# Edits to a nanobody designed against an archaeal SUI1 homolog

The target was the protein translation factor SUI1 homolog from Archaea.

Target sequence: MSVEILDSILKGVFKEQQVIKIRVEKRKGHRDVTIITGFDTKDPELRKIVSELKSKLACGGTIKDDHVELQGDHRHKVKEFLIAKGFSESNILVE

Starting nanobody, numbered sequentially along the chain: EVQLVESGGGLVQPGGSLRLSCAASGVTSVTNVMGWFRQAPGKGREFVATHGSIAFGSRTNYADSVKGRFTISRDNAGNSVYLQMNSLRAEDTAVYYCLFLSIDVSRPGEPDEYWGQGTQVTVSS

Predicted starting complex, target first:
Amino acid sequence: MSVEILDSILKGVFKEQQVIKIRVEKRKGHRDVTIITGFDTKDPELRKIVSELKSKLACGGTIKDDHVELQGDHRHKVKEFLIAKGFSESNILVE
Amino acid sequence: EVQLVESGGGLVQPGGSLRLSCAASGVTSVTNVMGWFRQAPGKGREFVATHGSIAFGSRTNYADSVKGRFTISRDNAGNSVYLQMNSLRAEDTAVYYCLFLSIDVSRPGEPDEYWGQGTQVTVSS
């Protein structure tokens, strides 16, 4: 496949990138919850990613209708994990 | 090494439907794109559709000539991609090739590209 055709395919795939946003909410009892937005929460692949996250971080968590919740402040560890899985750093925003 | 197995081609009348399947084995990258290209006799390979993994937002893209008629979908469990082709026309006659692009963000360089053997789709009265 020519370099021009490959580049056109990659530009088409990445034309409108979703931004993955990672923030913390403080909850009752001095508990932190990591909030991850930007995923399609109906995508079955997300369940696999979240399961691996919970295992690696040894934390609880759940997928809600429009975001993922993880118990604790894991903002930077989540970013590192997603980069290691192959997500582009330029599309990950820690708030 | 990624290996691709295509199926679902055949002979169909104009206005008919076919569903192509492509199963990938040996997949080690979570950053990948699967898709379909086609090649009519005497022509170059042309883009049909792509489906990114979740690392790329699971985005789909289509050639203008197939929009509204073709639907690409993806099965996470088996690393399989499908092309539902409806309202087929004579100009859709081609060999359809499955594409797998493996992108390794930890290593600079071009993506590794893998192609299936092709499956013939013939749309004829």
């Amino acid at each position: 496949m020519s370099v021009e055709i490959l580049d056109s395919i990659l530009k088409g795939v990445f034309k409108e990138q979703q931004v993955i946003k990672i923030r913390v909410e403080k909850r009752k009892g001095h508990r932190d919850v990591t909030i991850i937005t930007g995923f399609d929460t109906k995508d079955p692949e997300l369940r696999k990613i979240v399961s691996e996250l919970k295992s690696k971080l040894a934390c609880g968590g759940t997928i809600k209708d429009d975001h993922v919740e993880l118990q604790g402040d894991h903002r930077h560890k989540v970013k590192e994990f997603l980069i290691a899985k192959g997500f582009s750093e330029s599309n990950i925003l820690v708030e | 090494e990624v290996q691709l197995v295509e199926s679902g081609g055949g002979l169909v009348q104009p206005g008919g439907s076919l569903r192509l399947s492509c199963a990938a084995s040996g997949v080690t990258s979570v950053t990948n794109v699967m898709g379909w290209f086609r090649q009519a006799p005497g022509k170059g390979r042309e883009f049909v559709a792509t489906h990114g993994s979740i690392a790329f937002g699971s985005r789909t893209n289509y050639a203008d000539s197939v929009k509204g008629r073709f639907t690409i979908s993806r099965d996470n469990a088996g690393n399989s991609v499908y092309l539902q082709m409806n309202s087929l026309r004579a100009e859709d006659t081609a060999v359809y090739y499955c594409l797998f692009l493996s992108i390794d963000v930890s290593r600079p360089g071009e993506p590794d590209e893998y192609w299936g053997q092709g499956t013939q789709v013939t749309v004829s009265s």

All interfaces were generated by modelling, and all effects on binding were predicted from those structures rather than measured.

## Glutamine in place of Ile54

Introducing glutamine in place of Ile54, in the binder's CDR2, was predicted to lower binding to the target. Neither the starting design nor this candidate could be placed reliably on the target, so no contact explained the cost of exchanging a branched hydrocarbon for a polar amide. The starting design remained the incumbent, the best design so far.

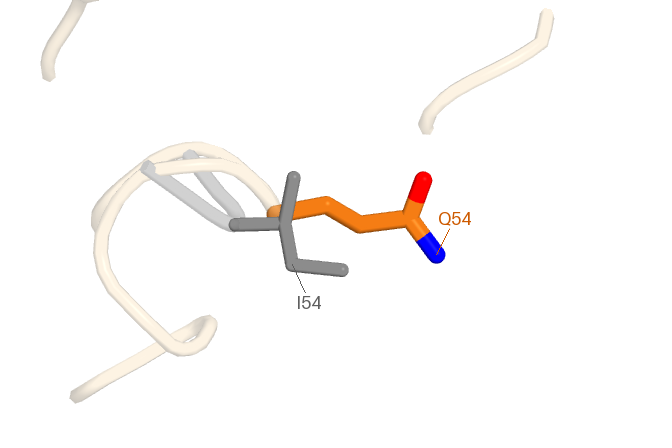
Glutamine (orange) in place of binder Ile54 (gray), with the old binder laid onto the new pose and no target residue (blue in close-ups) near enough to be drawn. The close-ups each come from a single predicted structure, whose polar contacts are dashed; the text follows the consensus of the predictions, so the two can differ.

## Threonine in place of Gly57

With threonine in place of Gly57 in CDR2, the computed affinity moved downward. The binding geometry was again uncertain. A β-branched residue may have restricted a backbone conformation open to glycine, but no contacts supported that inference. The edit was discarded.

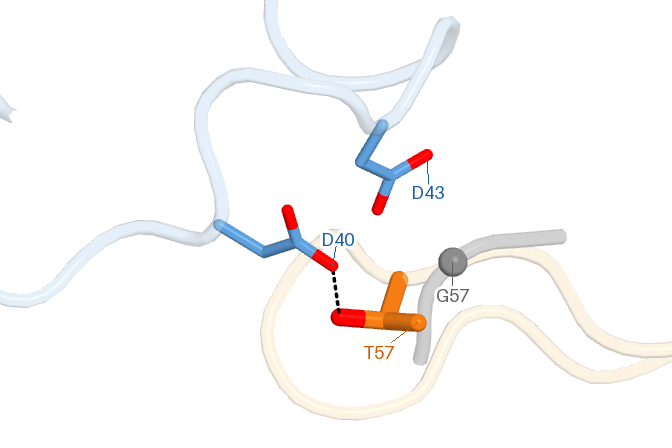
Threonine in place of binder Gly57 near target Asp40 and Asp43, with the old binder laid onto the new pose.

## Alanine in place of Ile54, leucine in place of Ser58, tyrosine in place of Arg59

Once CDR2 carried alanine in place of Ile54, leucine in place of Ser58 and tyrosine in place of Arg59, the modelled interaction was undermined. The candidate shortened one hydrophobic side chain and gave up a small polar residue and a positive charge. Without a dependable pose, the result had no structural explanation, and the incumbent stood.

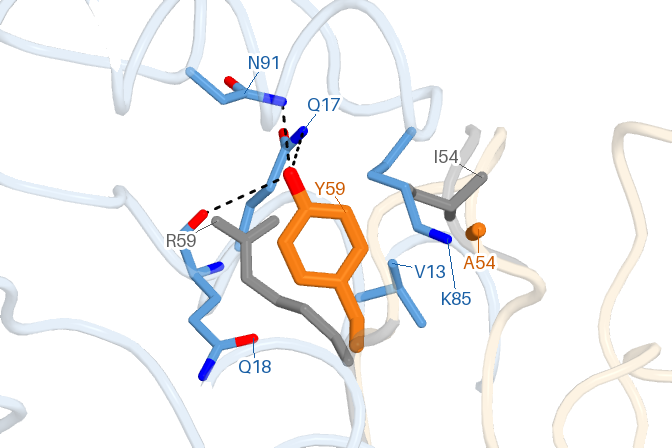
Alanine in place of binder Ile54 and tyrosine in place of Arg59, with target Val13, Gln17, Gln18, Lys85 and Asn91 and the old binder laid onto the new pose.

## Aspartate in place of Gly57, glycine in place of Arg59, phenylalanine in place of Leu99

Introducing aspartate in place of Gly57 and glycine in place of Arg59 in CDR2, with phenylalanine in place of Leu99 in CDR3, lowered predicted binding. CDR2 became more negative and CDR3 bulkier, but the complex stayed poorly defined and revealed no cause. None of these edits was kept.

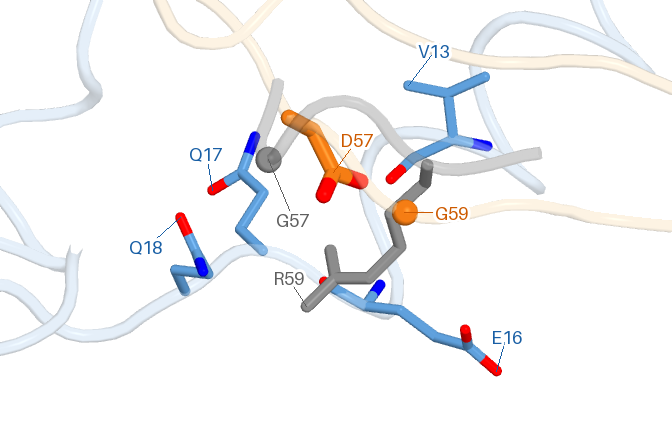
Glycine in place of binder Arg59 and aspartate in place of Gly57, with target Val13, Glu16, Gln17 and Gln18.

## Valine in place of Leu101

With valine in place of Leu101 in CDR3, the predicted affinity moved upward. A credible pose emerged for the first time, with binder Val101 resting against Leu10 in the target's N-terminal helix. Valine suited this hydrophobic surface, although the lack of an earlier pose left its advantage over leucine unexplained. This candidate became the incumbent.

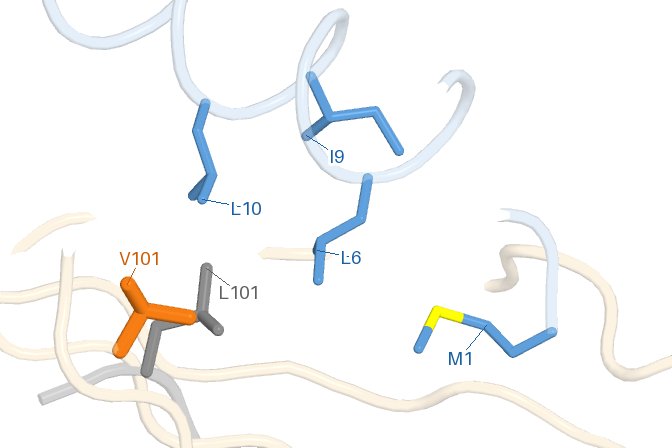
Valine in place of binder Leu101, with target Met1, Leu6, Ile9 and Leu10.

## Tyrosine in place of Thr50, asparagine in place of Ala55, phenylalanine in place of Ile103

Once the binder carried tyrosine in place of Thr50, asparagine in place of Ala55 and phenylalanine in place of Ile103, the predicted interaction was severely undermined. In the incumbent's CDR2, Thr50 had grazed target Ile9, while Ala55 had lain against target Phe87 and formed a backbone hydrogen bond with target Gln18. In CDR3, Ile103 had contacted target Phe14.

The candidate had no reliable pose. Every replacement was larger, so crowding was plausible, but no single edit could be blamed. The incumbent was retained.

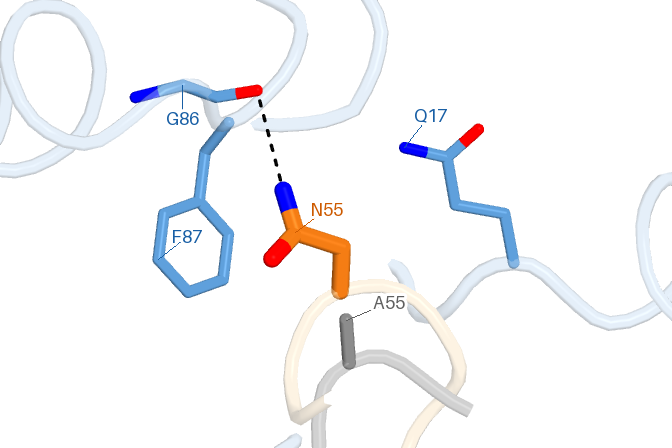
Asparagine in place of binder Ala55, with target Gln17, Gly86 and Phe87.

## Leucine in place of Ser29

Introducing leucine in place of Ser29 in CDR1 raised predicted binding. Serine had only brushed target Lys85 and Gly86, whereas leucine packed against Lys85, probably using the hydrocarbon portion of that lysine.

Distant contacts also shifted. Binder Arg59 gained a hydrogen bond to the backbone of target Glu16. Binder Val105 left target Phe14 for Phe87 and formed a backbone hydrogen bond with target Gly86. The benefit may therefore have included a better seating of the whole binder. The edit was carried forward.

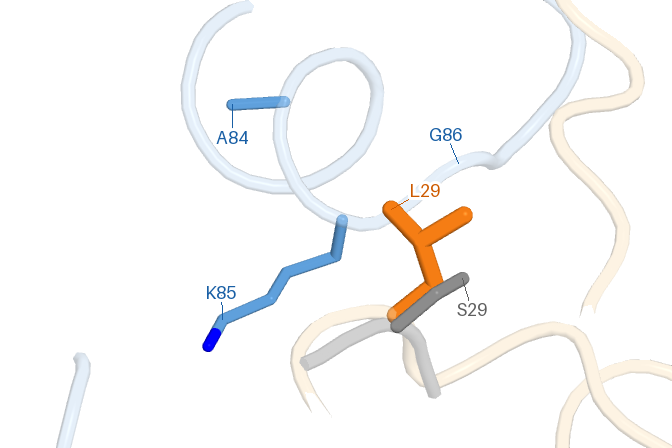
Leucine in place of binder Ser29, with target Ala84, Lys85 and Gly86.

## Glycine in place of Val33, aspartate in place of Ser58, isoleucine in place of Leu99

With glycine in place of Val33, aspartate in place of Ser58 and isoleucine in place of Leu99, the computed affinity moved sharply downward. Val33 in CDR1 had packed against target Val13, Ser58 in CDR2 had hydrogen-bonded to target Asp43, and Leu99 in CDR3 had made marginal contact with target Leu6.

The candidate lost its defined pose and was rejected. Glycine removed a hydrophobic side chain, and aspartate may have been repelled by target Asp43, but these effects could not be separated.

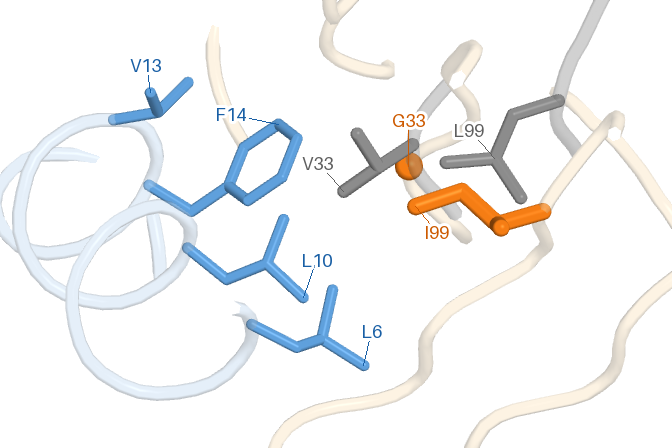
Glycine in place of binder Val33 and isoleucine in place of Leu99, with target Leu6, Leu10, Val13 and Phe14.

## Glutamine in place of Gly57

Once glutamine stood in place of Gly57 in CDR2, the modelled interaction was weakened. Glutamine packed against target Gln18, which glycine had scarcely reached. However, binder Leu29 lost its packing against target Lys85, and the hydrogen bonds from binder Arg59 and Val105 to the target backbone disappeared.

The local gain apparently did not repay these losses. A need for glycine's small size or flexibility would also fit the earlier candidates with threonine and aspartate here. The incumbent kept Gly57.

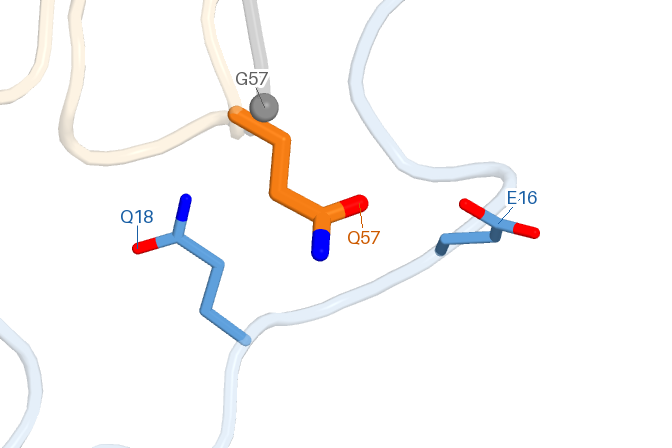
Glutamine in place of binder Gly57, with target Glu16 and Gln18.

## Histidine in place of Ile54

Introducing histidine in place of Ile54 in CDR2 greatly lowered predicted binding. Isoleucine had nestled among target Phe39, Asp43, Glu45 and Leu46, with a backbone hydrogen bond to Glu45. With histidine, no trustworthy pose remained.

A flat, polar ring probably fitted the hydrophobic surface of target Phe39 and Leu46 poorly, consistent with the earlier result for glutamine. The edit was dropped.

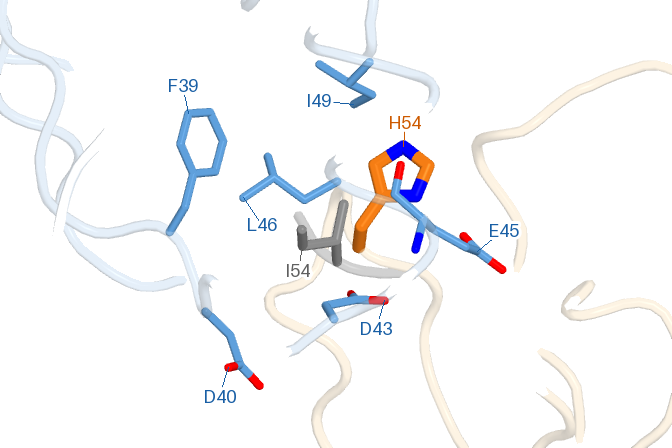
Histidine in place of binder Ile54, with target Phe39, Asp40, Asp43, Glu45, Leu46 and Ile49.

## Lysine in place of Val30, histidine in place of Asp104, leucine in place of Val105

With lysine in place of Val30 in CDR1, and histidine in place of Asp104 and leucine in place of Val105 in CDR3, the predicted affinity fell steeply. Binder Val30 had packed against target Lys85 and Phe87, and binder Val105 against Phe87 and Ser88. Their backbones had hydrogen-bonded to target Lys85 and Gly86, respectively, while binder Asp104 had only skimmed Gly86.

The candidate could not be positioned with confidence and was discarded. Repulsion near target Lys85 or excess bulk along the adjoining loop could have contributed.

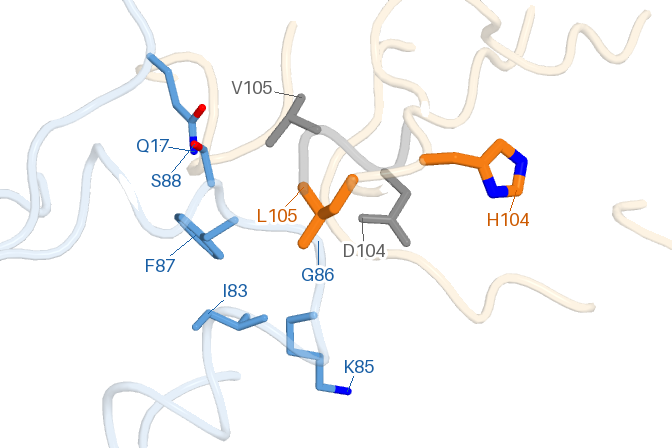
Leucine in place of binder Val105 and histidine in place of Asp104, laid onto the earlier pose beside target Gln17, Ile83 and Lys85 through Ser88.

## Leucine in place of Thr28, serine in place of Thr31, alanine in place of Phe56

Once the binder carried leucine in place of Thr28, serine in place of Thr31 and alanine in place of Phe56, the computed interaction was greatly weakened. In CDR1, Thr28 had lightly touched target Lys85, and Thr31 had rested on target Gly86. In CDR2, Phe56 had covered target Val13, Phe14 and Gln17.

No convincing pose survived. Loss of the aromatic ring was a plausible cause, although this candidate did not isolate it. The incumbent was unchanged.

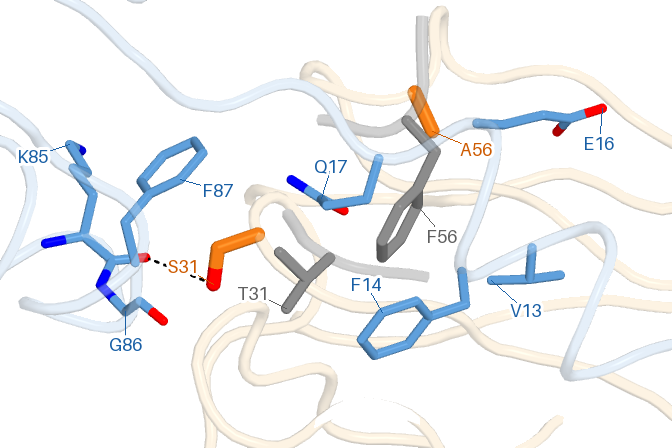
Serine in place of binder Thr31 and alanine in place of Phe56, with target Val13, Phe14, Glu16, Gln17 and Lys85 through Phe87.

## Valine in place of Phe56

Introducing valine in place of Phe56 in CDR2 sharply lowered predicted binding. This edit alone made the pose unreliable. Valine remained hydrophobic but presumably lacked the reach and broad face with which phenylalanine had spanned target Val13, Phe14 and Gln17, as alanine would have too. The binder kept Phe56.

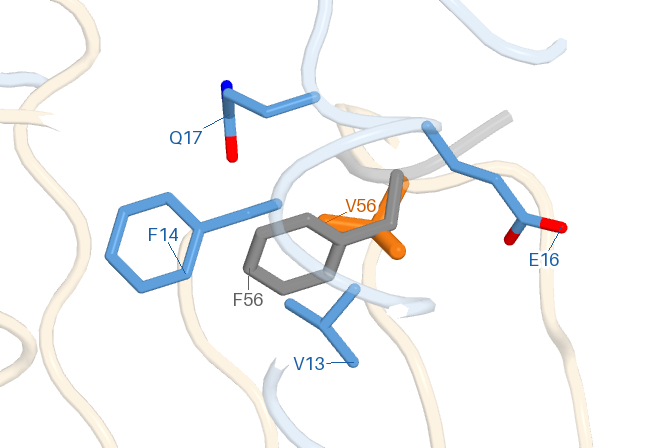
Valine in place of binder Phe56, with target Val13, Phe14, Glu16 and Gln17.

## Aspartate in place of Leu29

With aspartate in place of Leu29 in CDR1, the modelled affinity moved far downward. Leucine had packed against target Lys85, and although aspartate might have paired with that lysine, the candidate had no well-defined pose. Together with the result for serine, this suggested that the site favored nonpolar packing over a short polar or acidic group. Leucine was retained.

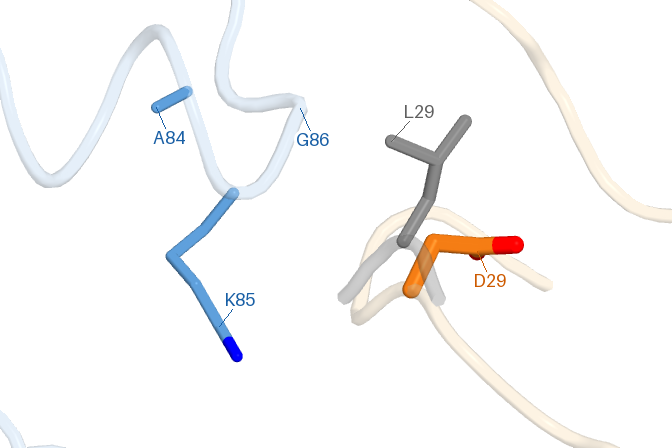
Aspartate in place of binder Leu29, with target Ala84, Lys85 and Gly86.

## Serine in place of Val105

Once serine stood in place of Val105 in CDR3, the predicted interaction was greatly strengthened. Serine preserved valine's backbone hydrogen bond with target Gly86 and its packing against Ser88. It gave up packing against target Phe87 but added hydrogen bonds to the backbone of Gly86 and Ser88.

A small hydroxyl probably suited this loop because it could satisfy exposed peptide groups, which valine's side chain could not. Elsewhere, binder Val101 gained contact with target Phe14, and binder Arg59 lost its bond to the backbone of target Glu16. This candidate became the incumbent.

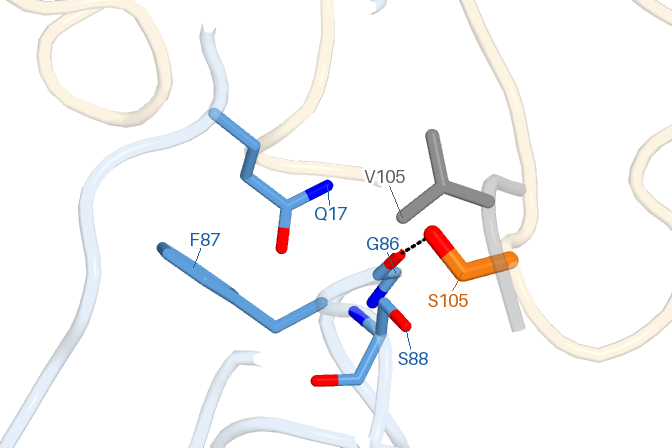
Serine in place of binder Val105, with target Gln17, Gly86, Phe87 and Ser88.

## Serine in place of Gly52, leucine in place of Val101, asparagine in place of Ser106

Introducing serine in place of Gly52 in CDR2, with leucine in place of Val101 and asparagine in place of Ser106 in CDR3, raised predicted binding. Binder Ser52, like glycine, only grazed target Val13. The restored Leu101 lay against target Leu6 and Ile9, whereas valine had contacted Phe14. Binder Asn106 hydrogen-bonded to the backbone of target Phe87 and Glu89, where the shorter serine had made no persistent contact.

Binder Val33, Ile54 and Leu99 gained packing against target Ile9, Ile49 and Met1, respectively. Meanwhile, binder Phe56 lost its packing against target Phe14, Arg59 its salt bridge with target Glu16, and Ser105 its bond to the backbone of target Ser88.

No edit could be credited alone. Leucine had earlier fared worse than valine at position 101, so either its context had changed or the accompanying edits outweighed it. All three were kept.

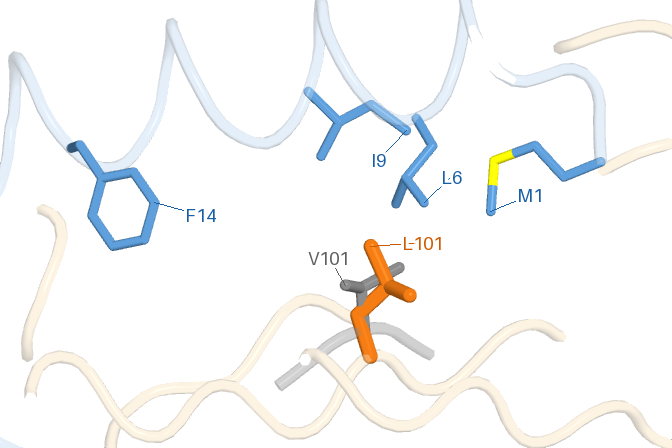
Leucine in place of binder Val101, with target Met1, Leu6, Ile9 and Phe14.

## The resulting design and the target's preferences

That candidate was the best overall, with a confidently modelled interface and far better predicted binding than the start. It carried leucine in place of Ser29, serine in place of Gly52, serine in place of Val105 and asparagine in place of Ser106.

Final sequence: EVQLVESGGGLVQPGGSLRLSCAASGVTLVTNVMGWFRQAPGKGREFVATHSSIAFGSRTNYADSVKGRFTISRDNAGNSVYLQMNSLRAEDTAVYYCLFLSIDSNRPGEPDEYWGQGTQVTVSS

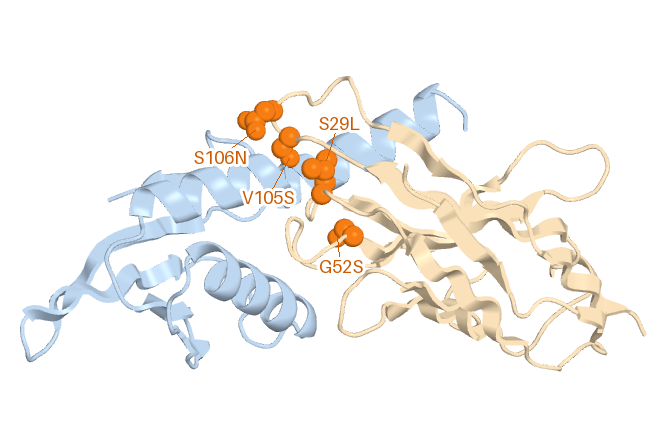
The final complex, with the target pale blue, the binder pale orange and side chains that differ from the start as orange spheres.

The predictions favored hydrophobic coverage of the target's Met1 and N-terminal helix. Binder Val33, Leu99, Leu101, Ile103, Pro108 and Pro111 supplied it, together with framework Phe37 and Trp115. At binder position 56, against target Val13 and Gln17, a large aromatic side chain was preferred. Position 54 favored aliphatic isoleucine against target Phe39, Leu46 and Ile49, while nearby Ser58 offered a hydrogen bond to target Asp43.

Along target Lys85 through Glu89, the predictions favored nonpolar packing from binder Leu29 and Val30, combined with hydrogen bonds to the target backbone from the compact polar residues Thr31, Ser105 and Asn106. Of these, only Leu29 and Ser105 were supported by single edits.

The predictions disfavored polar residues at binder position 54, a smaller side chain at 56, replacement of Gly57 and aspartate at 29. Combined edits also cautioned, less conclusively, against added bulk at 50, 55 and 103, removal of the Val33 side chain, and like charges facing target Asp43 or Lys85.